# A helical minibinder against Genomic island nu Sa alpha2

The starting design is a 92-residue minibinder that lays its second and third helices against a largely helical surface of its target, Genomic island nu Sa alpha2. All structures and binding effects here are predicted by computation, with no experiment behind them.

Target sequence: MNTFHIALKRLPEEVQEMIMDKKLNDVLMYFMEHEVQDYYLMKYLSNIAHLKDEVEYHEMVASIYHFHFNYEVDAYDAAYYHYWRSLELTSFKDIELLEEFLQILDEPDFDIIEAENIEYIKNQIRLLKR

Starting binder sequence: GIEVFEEYLKKVEKYQKEAPKEDKELLRILELFKKDAEDVIKRLEEKADESEEEQEKNYRKALFRLKYMANELDSKSELMQEEIKIIKEEKN

Backbone model:
């Protein structure tokens, strides 16, 4: 049994099944429909995302921070970190992810902006569309 | 100024030594966190010649990032300790 399995077993059983079945898009809907309030579950989901280190996992976790737990003090910082990791994993070559990221950063609640990162993303989009 | 990041780095290195060697995913993410902390320290040192206003701005941004990384590291330690406990019980 490894750290991934331990983190997984600390989640609600329905979420465990969704993750095991790779139905990651269902996890956000589960949190919203059941009005999940236990913010500490995000620690286990975040660990799962880091341990797998795949775009789909980071996007799942980012979306839950961004759309379900957005009232928590650090939620936008956490969402930003996971969105950024998704860009890194695609080597900043996925135009759709890059454009989505810029649209997310236009939201007023994402005020933790590193101007260098924004300019880098804009430059990558320009290079890819030439 | 960079002492808090160096303390974080020491904690990551401690966990790298404690982590079960068979848990390759855990070891990989601990190395990523180590490199992230080292990069933050390097960037702060490289910008030491900038104005005091710019240095303070860079330091505050680095602290936000460190807070997130530290919270993630603490939860990883919790999971790692449970893994170690299970391994010891399985050997007995």
């Amino acid at each position: 049994m490894n750290t991934f399995h331990i983190a997984l077993k600390r989640l609600p059983e329905e979420v465990q099944e969704m993750i095991m079945d790779k139905k990651l898009n269902d996890v956000l809907m589960y949190f919203m429909e059941h009005e999940v309030q236990d913010y500490y579950l995000m620690k286990y989901l975040s660990n799962i995302a880091h341990l797998k280190d795949e775009v789909e996992y980071h996007e799942m976790v980012a979306s839950i921070y961004h759309f379900h737990f957005n009232y928590e003090v650090d939620a936008y910082d956490a969402a930003y970190y996971h969105y950024w990791r998704s860009l890194e994993l695609t080597s900043f070559k996925d135009i759709e992810l890059l454009e989505e990221f810029l649209q997310i950063l236009d939201e007023p609640d994402f005020d933790i902006i590193e101007a260098e990162n924004i300019e880098y993303i804009k430059n990558q989009i320009r290079l890819l569309k030439r | 100024g960079i002492e808090v990041f160096e303390e974080y780095l020491k904690k990551v290195e401690k966990y790298q030594k404690e982590a079960p060697k068979e848990d390759k995913e855990l070891l990989r993410i601990l190395e990523l966190f180590k490199k992230d902390a080292e990069d933050v320290i390097k960037r702060l040192e490289e910008k030491a010649d900038e104005s005091e206003e710019e240095q303070e701005k860079n330091y505050r941004k680095a602290l936000f990032r460190l807070k997130y990384m530290a919270n993630e590291l603490d939860s990883k330690s919790e999971l790692m300790q449970e893994e170690i406990k299970i391994i010891k019980e399985e050997k007995n």

The binder's third helix provides most of the interface. It runs from the target's Glu114, past Tyr81, His50 and Asn47, to the target's amino-terminal helix around Ile6. The binder's second helix lies alongside, against target His50 and Leu51.

## The target's amino-terminal helix and its neighbors

The first trial combines phenylalanine in place of Asp23, lysine in place of Leu26 and aspartate in place of Glu83; predicted target binding is greatly diminished. In the starting design, which serves as the baseline, the binder's loop residue Asp23 hydrogen bonds to target Thr3, Leu26 grazes target Thr3 and Leu51, and Glu83 rests against target Asn2 and Ile6. The mutant cannot be placed reliably on the target, and no single mutation can be blamed.

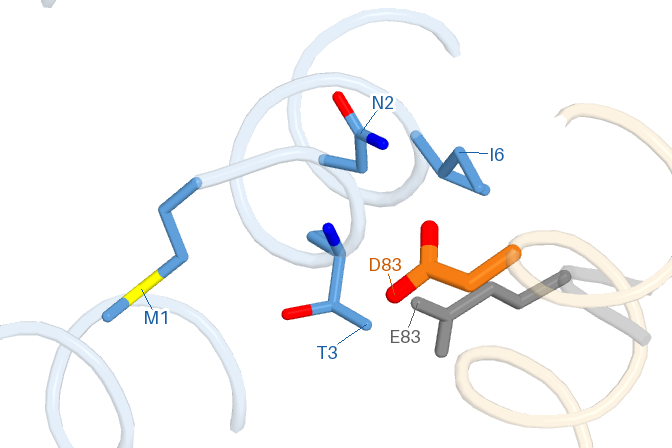
Aspartate in place of Glu83 near target Asn2, Thr3 and Ile6, with the old side chain gray, the new one orange and target residues blue. In every panel, a dashed line is a polar contact in that particular model; only those that persist from model to model count as bonds in the text.

For histidine in place of Leu79, the predicted outcome is a loss of affinity. This third-helix leucine nestles among target Thr3, Ile6, Ala7, Arg10, Tyr44 and Asn47. Histidine keeps most of that packing and hydrogen bonds to Arg10 and Asn47, but these bonds probably do not repay the cost of taking a polar ring out of water.

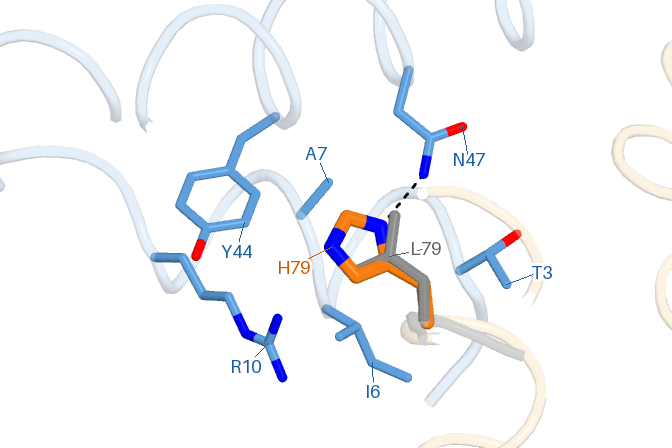
Histidine in place of Leu79, among target Thr3, Ile6, Ala7, Arg10, Tyr44 and Asn47.

The bottom line on leucine in place of Glu25, aspartate in place of Leu26 and tyrosine in place of Glu72 is far poorer predicted binding. In the baseline, both second-helix residues lie by target Leu51, while Glu72 forms a salt bridge with target Lys43, hydrogen bonds to Ser46 and leans on His50. Disturbing that polar network may be costly, but the mutant yields no trustworthy bound structure to show it.

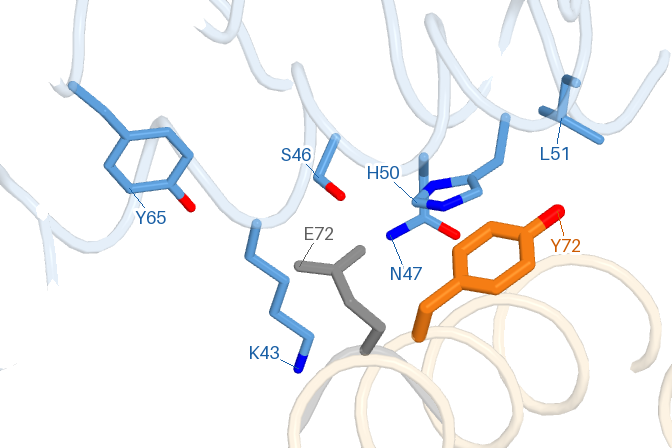
Tyrosine in place of Glu72, near target Lys43, Ser46, Asn47 and His50.

## The target's Tyr81 and the nearby aspartates

With lysine in place of Tyr68, the binder's computed affinity falls. The tyrosine, midway along the third helix, lies against target Ala78 and Tyr81 and hydrogen bonds to Ser46 and His82. Lysine touches only target Asp77, and binder Leu79 loses contact with target Arg10. A flexible, charged chain seems a poor substitute for a ring on this partly aromatic surface.

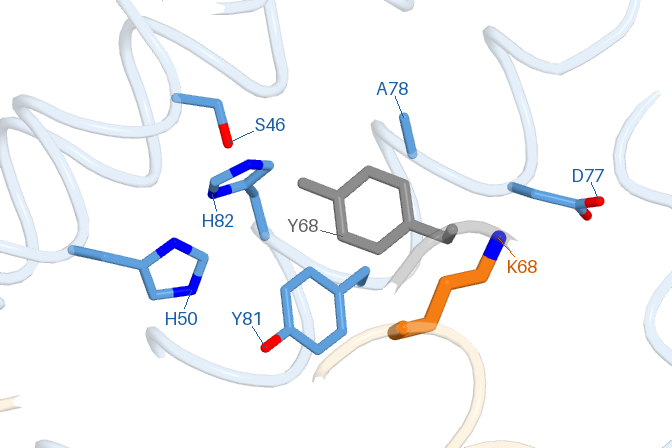
Lysine in place of Tyr68, near target Ser46, Asp77, Ala78, Tyr81 and His82.

The next mutant carries leucine in place of Lys61, lysine in place of Phe64 and threonine in place of Tyr68; predicted binding is enhanced, and it becomes the baseline. Whereas Phe64 only brushes target Asp77, Lys64 forms salt bridges with target Asp77 and Asp111. Leu61 keeps the contact with target Glu114. Thr68 gives up the tyrosine's hydrogen bonds but still touches target Tyr81, now joined by binder Met69. Charge pairing is a plausible source of the gain, although the trial does not separate the mutations.

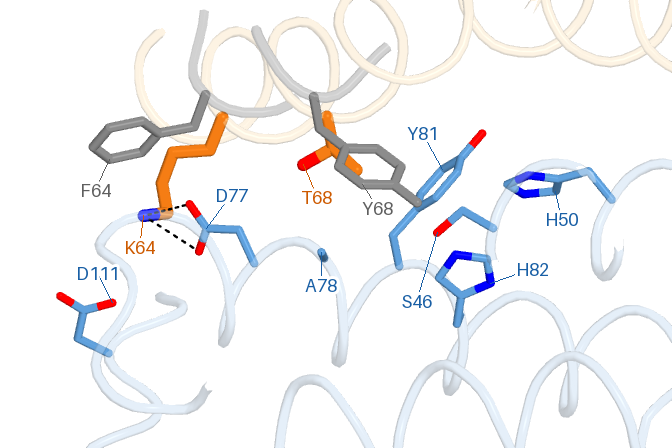
Threonine in place of Tyr68 and lysine in place of Phe64, near target Asp77, Tyr81 and Asp111.

## The edges of the interface

For leucine in place of Glu83, the prediction is a large loss of affinity. The glutamate, near the end of the third helix, lies against target Asn2, Thr3 and Ile6. With leucine, no dependable binding arrangement emerges, so the contacts leave the size of the loss unexplained.

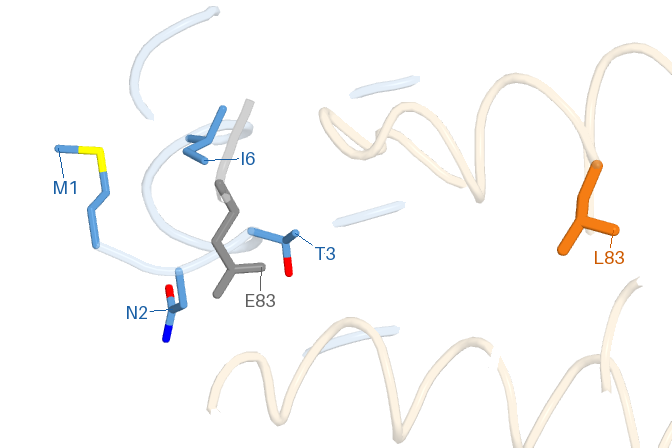
Leucine in place of Glu83, overlaid on the baseline's pose beside target Met1, Asn2, Thr3 and Ile6.

Tyrosine in place of Lys67 leaves predicted binding essentially unaffected. The lysine's salt bridge with target Asp74 disappears and tyrosine finds no lasting partner, while binder Glu78 gains contact with target Arg10. The bridge appears dispensable, as ion pairs open to water often are. The baseline keeps Lys67.

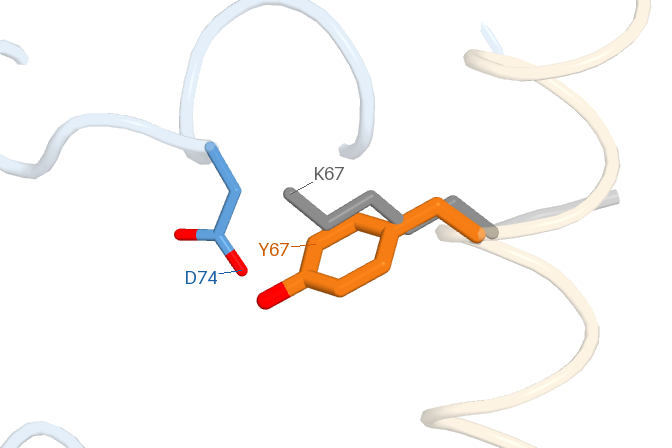
Tyrosine in place of Lys67, near target Asp74.

When the binder takes leucine in place of Lys57, histidine in place of Glu83 and tryptophan in place of Ile86, its modelled affinity falls sharply. In the baseline, Lys57 has no persistent contact with the target, whereas Glu83 and Ile86 both meet target Ile6. Bulky rings might crowd this end of the interface, but the mutant's placement is too uncertain to tell.

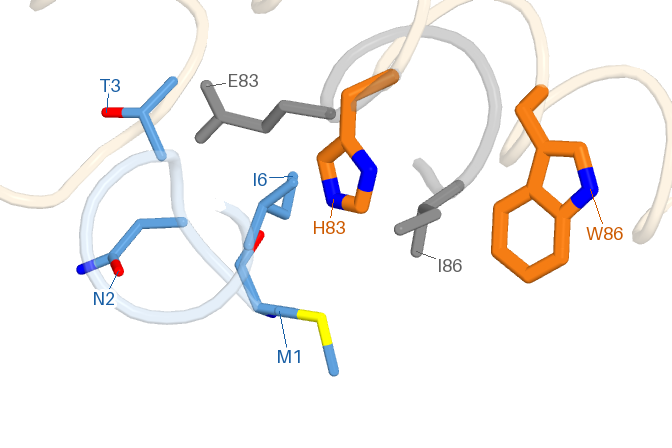
Histidine in place of Glu83 and tryptophan in place of Ile86, overlaid on the baseline's pose beside target Met1, Asn2, Thr3 and Ile6.

## The target's aromatic and acidic patches

This mutant has phenylalanine in place of Thr68; predicted binding is enhanced, and the mutation joins the baseline. Threonine reaches only target Tyr81, whereas phenylalanine spans His50, Ala78 and Tyr81. Elsewhere, the backbone of binder Arg65 replaces binder Asp36 as a hydrogen-bond partner of Tyr81, and binder Glu25 gains a salt bridge with target Lys52. The ring probably fills space that the short threonine leaves open.

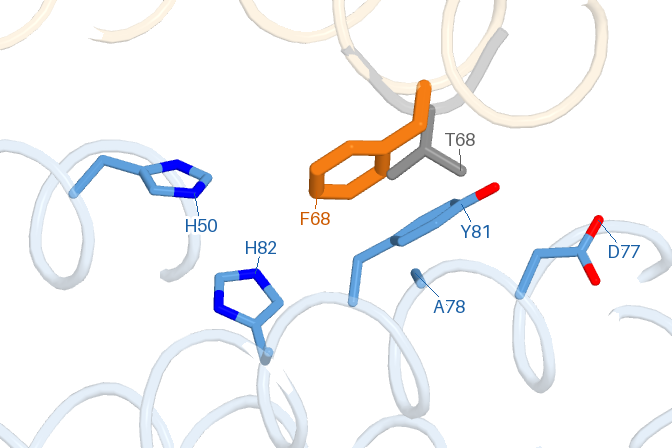
Phenylalanine in place of Thr68, near target His50, Ala78, Tyr81 and His82.

For valine in place of Lys64, the expected outcome is a loss of affinity. Valine still touches target Asp77 and Ile112 but cannot form the salt bridges to Asp77 and Asp111. Because this mutation stands alone, it supports the inference that positive charge is valuable here.

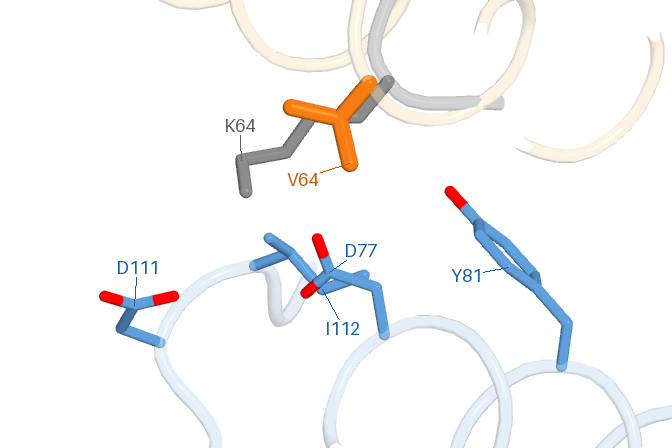
Valine in place of Lys64, near target Asp77, Asp111 and Ile112.

## The target's Asn47 and Leu51

The net result of leucine in place of Lys76 is improved predicted binding, and the mutation is carried forward. The lysine hydrogen bonds to target Asn47, while leucine fits against both Asn47 and Leu51. Binder Glu72, one helical turn away, now hydrogen bonds to Asn47. The binder thus seems to cover more nonpolar surface while keeping the target's amide satisfied.

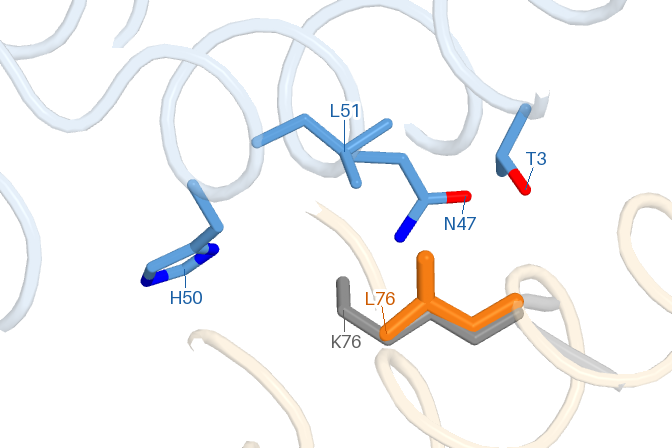
Leucine in place of Lys76, near target Asn47, His50 and Leu51.

With valine in place of Leu76, computed affinity holds about steady. The shorter side chain keeps target Asn47 but no longer reaches Leu51, which binder Ile29 now touches, perhaps in compensation. Either aliphatic residue appears to serve, and leucine stays in the baseline.

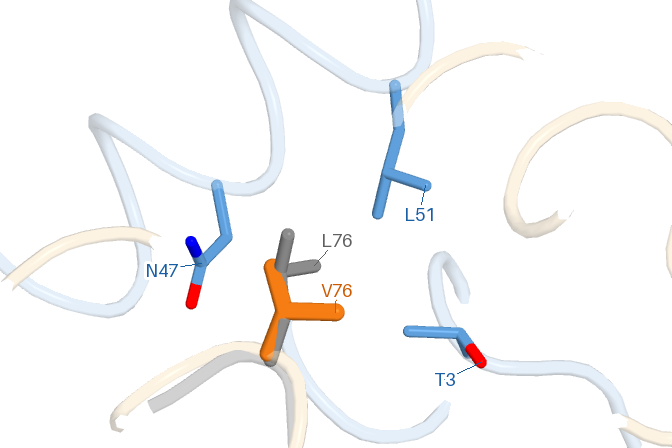
Valine in place of Leu76, near target Thr3, Asn47 and Leu51.

Another mutant combines histidine in place of Lys67, tyrosine in place of Leu76 and histidine in place of Glu83; predicted binding is diminished. His67 trades the salt bridge with target Asp74 for a hydrogen bond. Tyr76 keeps the leucine's contacts and bonds to the backbone of target Asn47, while His83 exchanges a hydrogen bond to target Thr3 for one to the backbone of Met1. Binder Glu72 loses its backbone bond to Asn47. These mixed changes point to no clear cause.

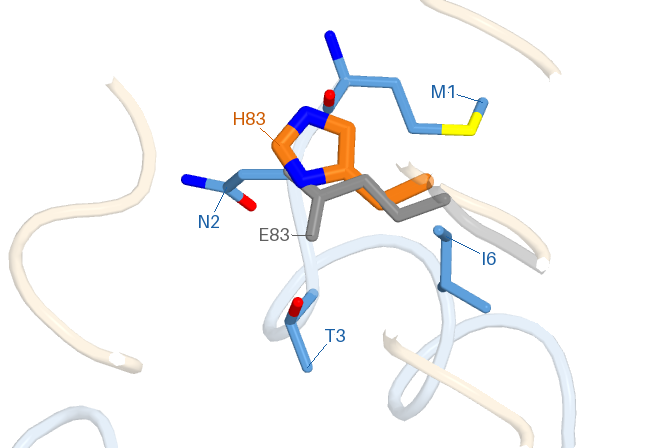
Histidine in place of Glu83, near target Met1, Asn2, Thr3 and Ile6.

For threonine in place of Ser75, the prediction is little change in affinity. Both residues touch target Lys43; threonine adds contact with Tyr44 but lacks the serine's hydrogen bond to Asn47. Gains and losses here and elsewhere apparently balance, and serine is retained.

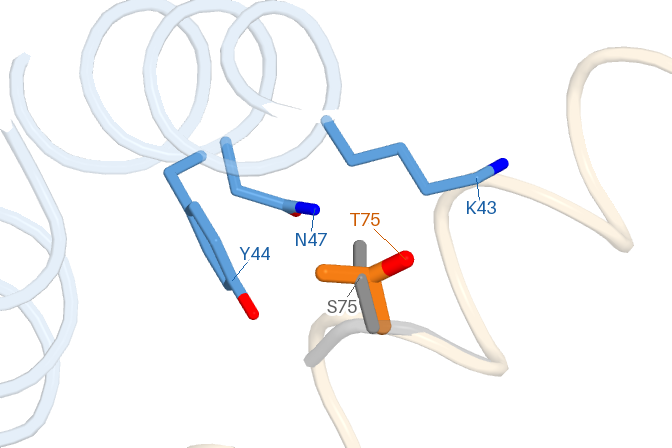
Threonine in place of Ser75, near target Lys43, Tyr44 and Asn47.

## Along the binder's third helix

The bottom line on aspartate in place of Phe68 is much poorer predicted binding. The ring's packing against target His50, Ala78, Tyr81 and His82 vanishes, and a negative charge arrives close to target Asp74 and Asp77. Repulsion on top of lost packing likely explains the severity.

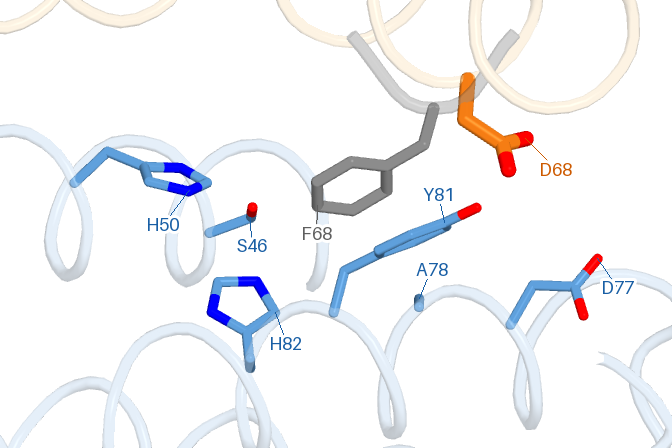
Aspartate in place of Phe68, near target His50, Asp77, Ala78, Tyr81 and His82.

When the binder is modified with lysine in place of Leu61, tyrosine in place of Lys64 and phenylalanine in place of Arg65, its expected affinity falls. Lys61 hydrogen bonds to the backbone of target Ile113 but gives up packing against Ile112 and Glu114. Tyr64 hydrogen bonds to target Asp77 without the former salt bridges, and Phe65 loses the arginine's hold on target Tyr81. The result agrees with the valine trial at position 64, though any of these mutations could contribute.

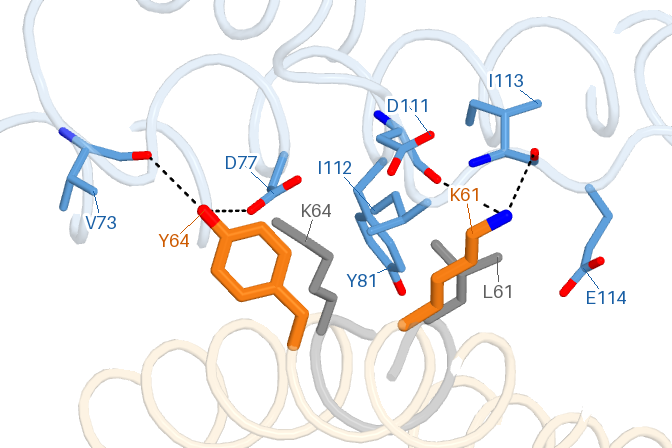
Lysine in place of Leu61 and tyrosine in place of Lys64, near target Asp77, Asp111, Ile112, Ile113 and Glu114.

In the mutant with phenylalanine in place of Glu83, predicted binding is roughly preserved, and the baseline stands. The ring rests on target Met1 and Asn2, giving up the glutamate's contact with Ile6 and hydrogen bond to Thr3. Position 83 therefore does not seem to require a charge. The contacts do not explain why leucine fares so much worse in an earlier baseline.

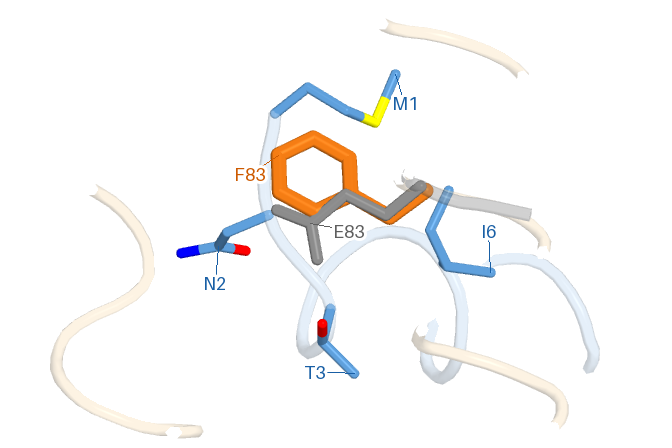
Phenylalanine in place of Glu83, near target Met1, Asn2, Thr3 and Ile6.

## The whole interface

The best design in the series has leucine in place of Lys61, lysine in place of Phe64, phenylalanine in place of Tyr68 and leucine in place of Lys76. It is predicted to bind far better than the starting design, and its interface is modelled with confidence.

Final binder sequence: GIEVFEEYLKKVEKYQKEAPKEDKELLRILELFKKDAEDVIKRLEEKADESEEEQEKNYRLALKRLKFMANELDSLSELMQEEIKIIKEEKN

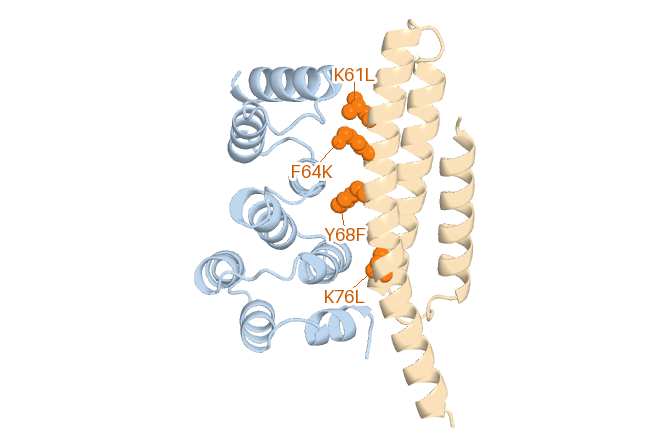
The final complex, with the target pale blue, the binder pale orange and the side chains that differ from the start as orange spheres.

The predictions favor a third helix whose chemistry follows the target patch by patch. They call for lysine at binder position 64, facing target Asp77 and Asp111, and phenylalanine at 68, against target His50, Ala78, Tyr81 and His82, although phenylalanine and tyrosine are never compared directly. Farther along, they favor leucine or valine at 76 beside target Asn47, and leucine at 79 among target Ile6, Ala7 and Tyr44. The binder's Leu61, Arg65 and hydrogen-bonding Glu72 also belong to the favored interface, but are tested only alongside other mutations.

The predictions tolerate tyrosine at binder position 67 and threonine at 75. They disfavor removing the positive charge at 64, putting a polar ring at 79, and placing either charge at 68, especially a negative one. Position 83 calls for caution, since glutamate and phenylalanine are both accommodated, yet leucine brings a large predicted loss.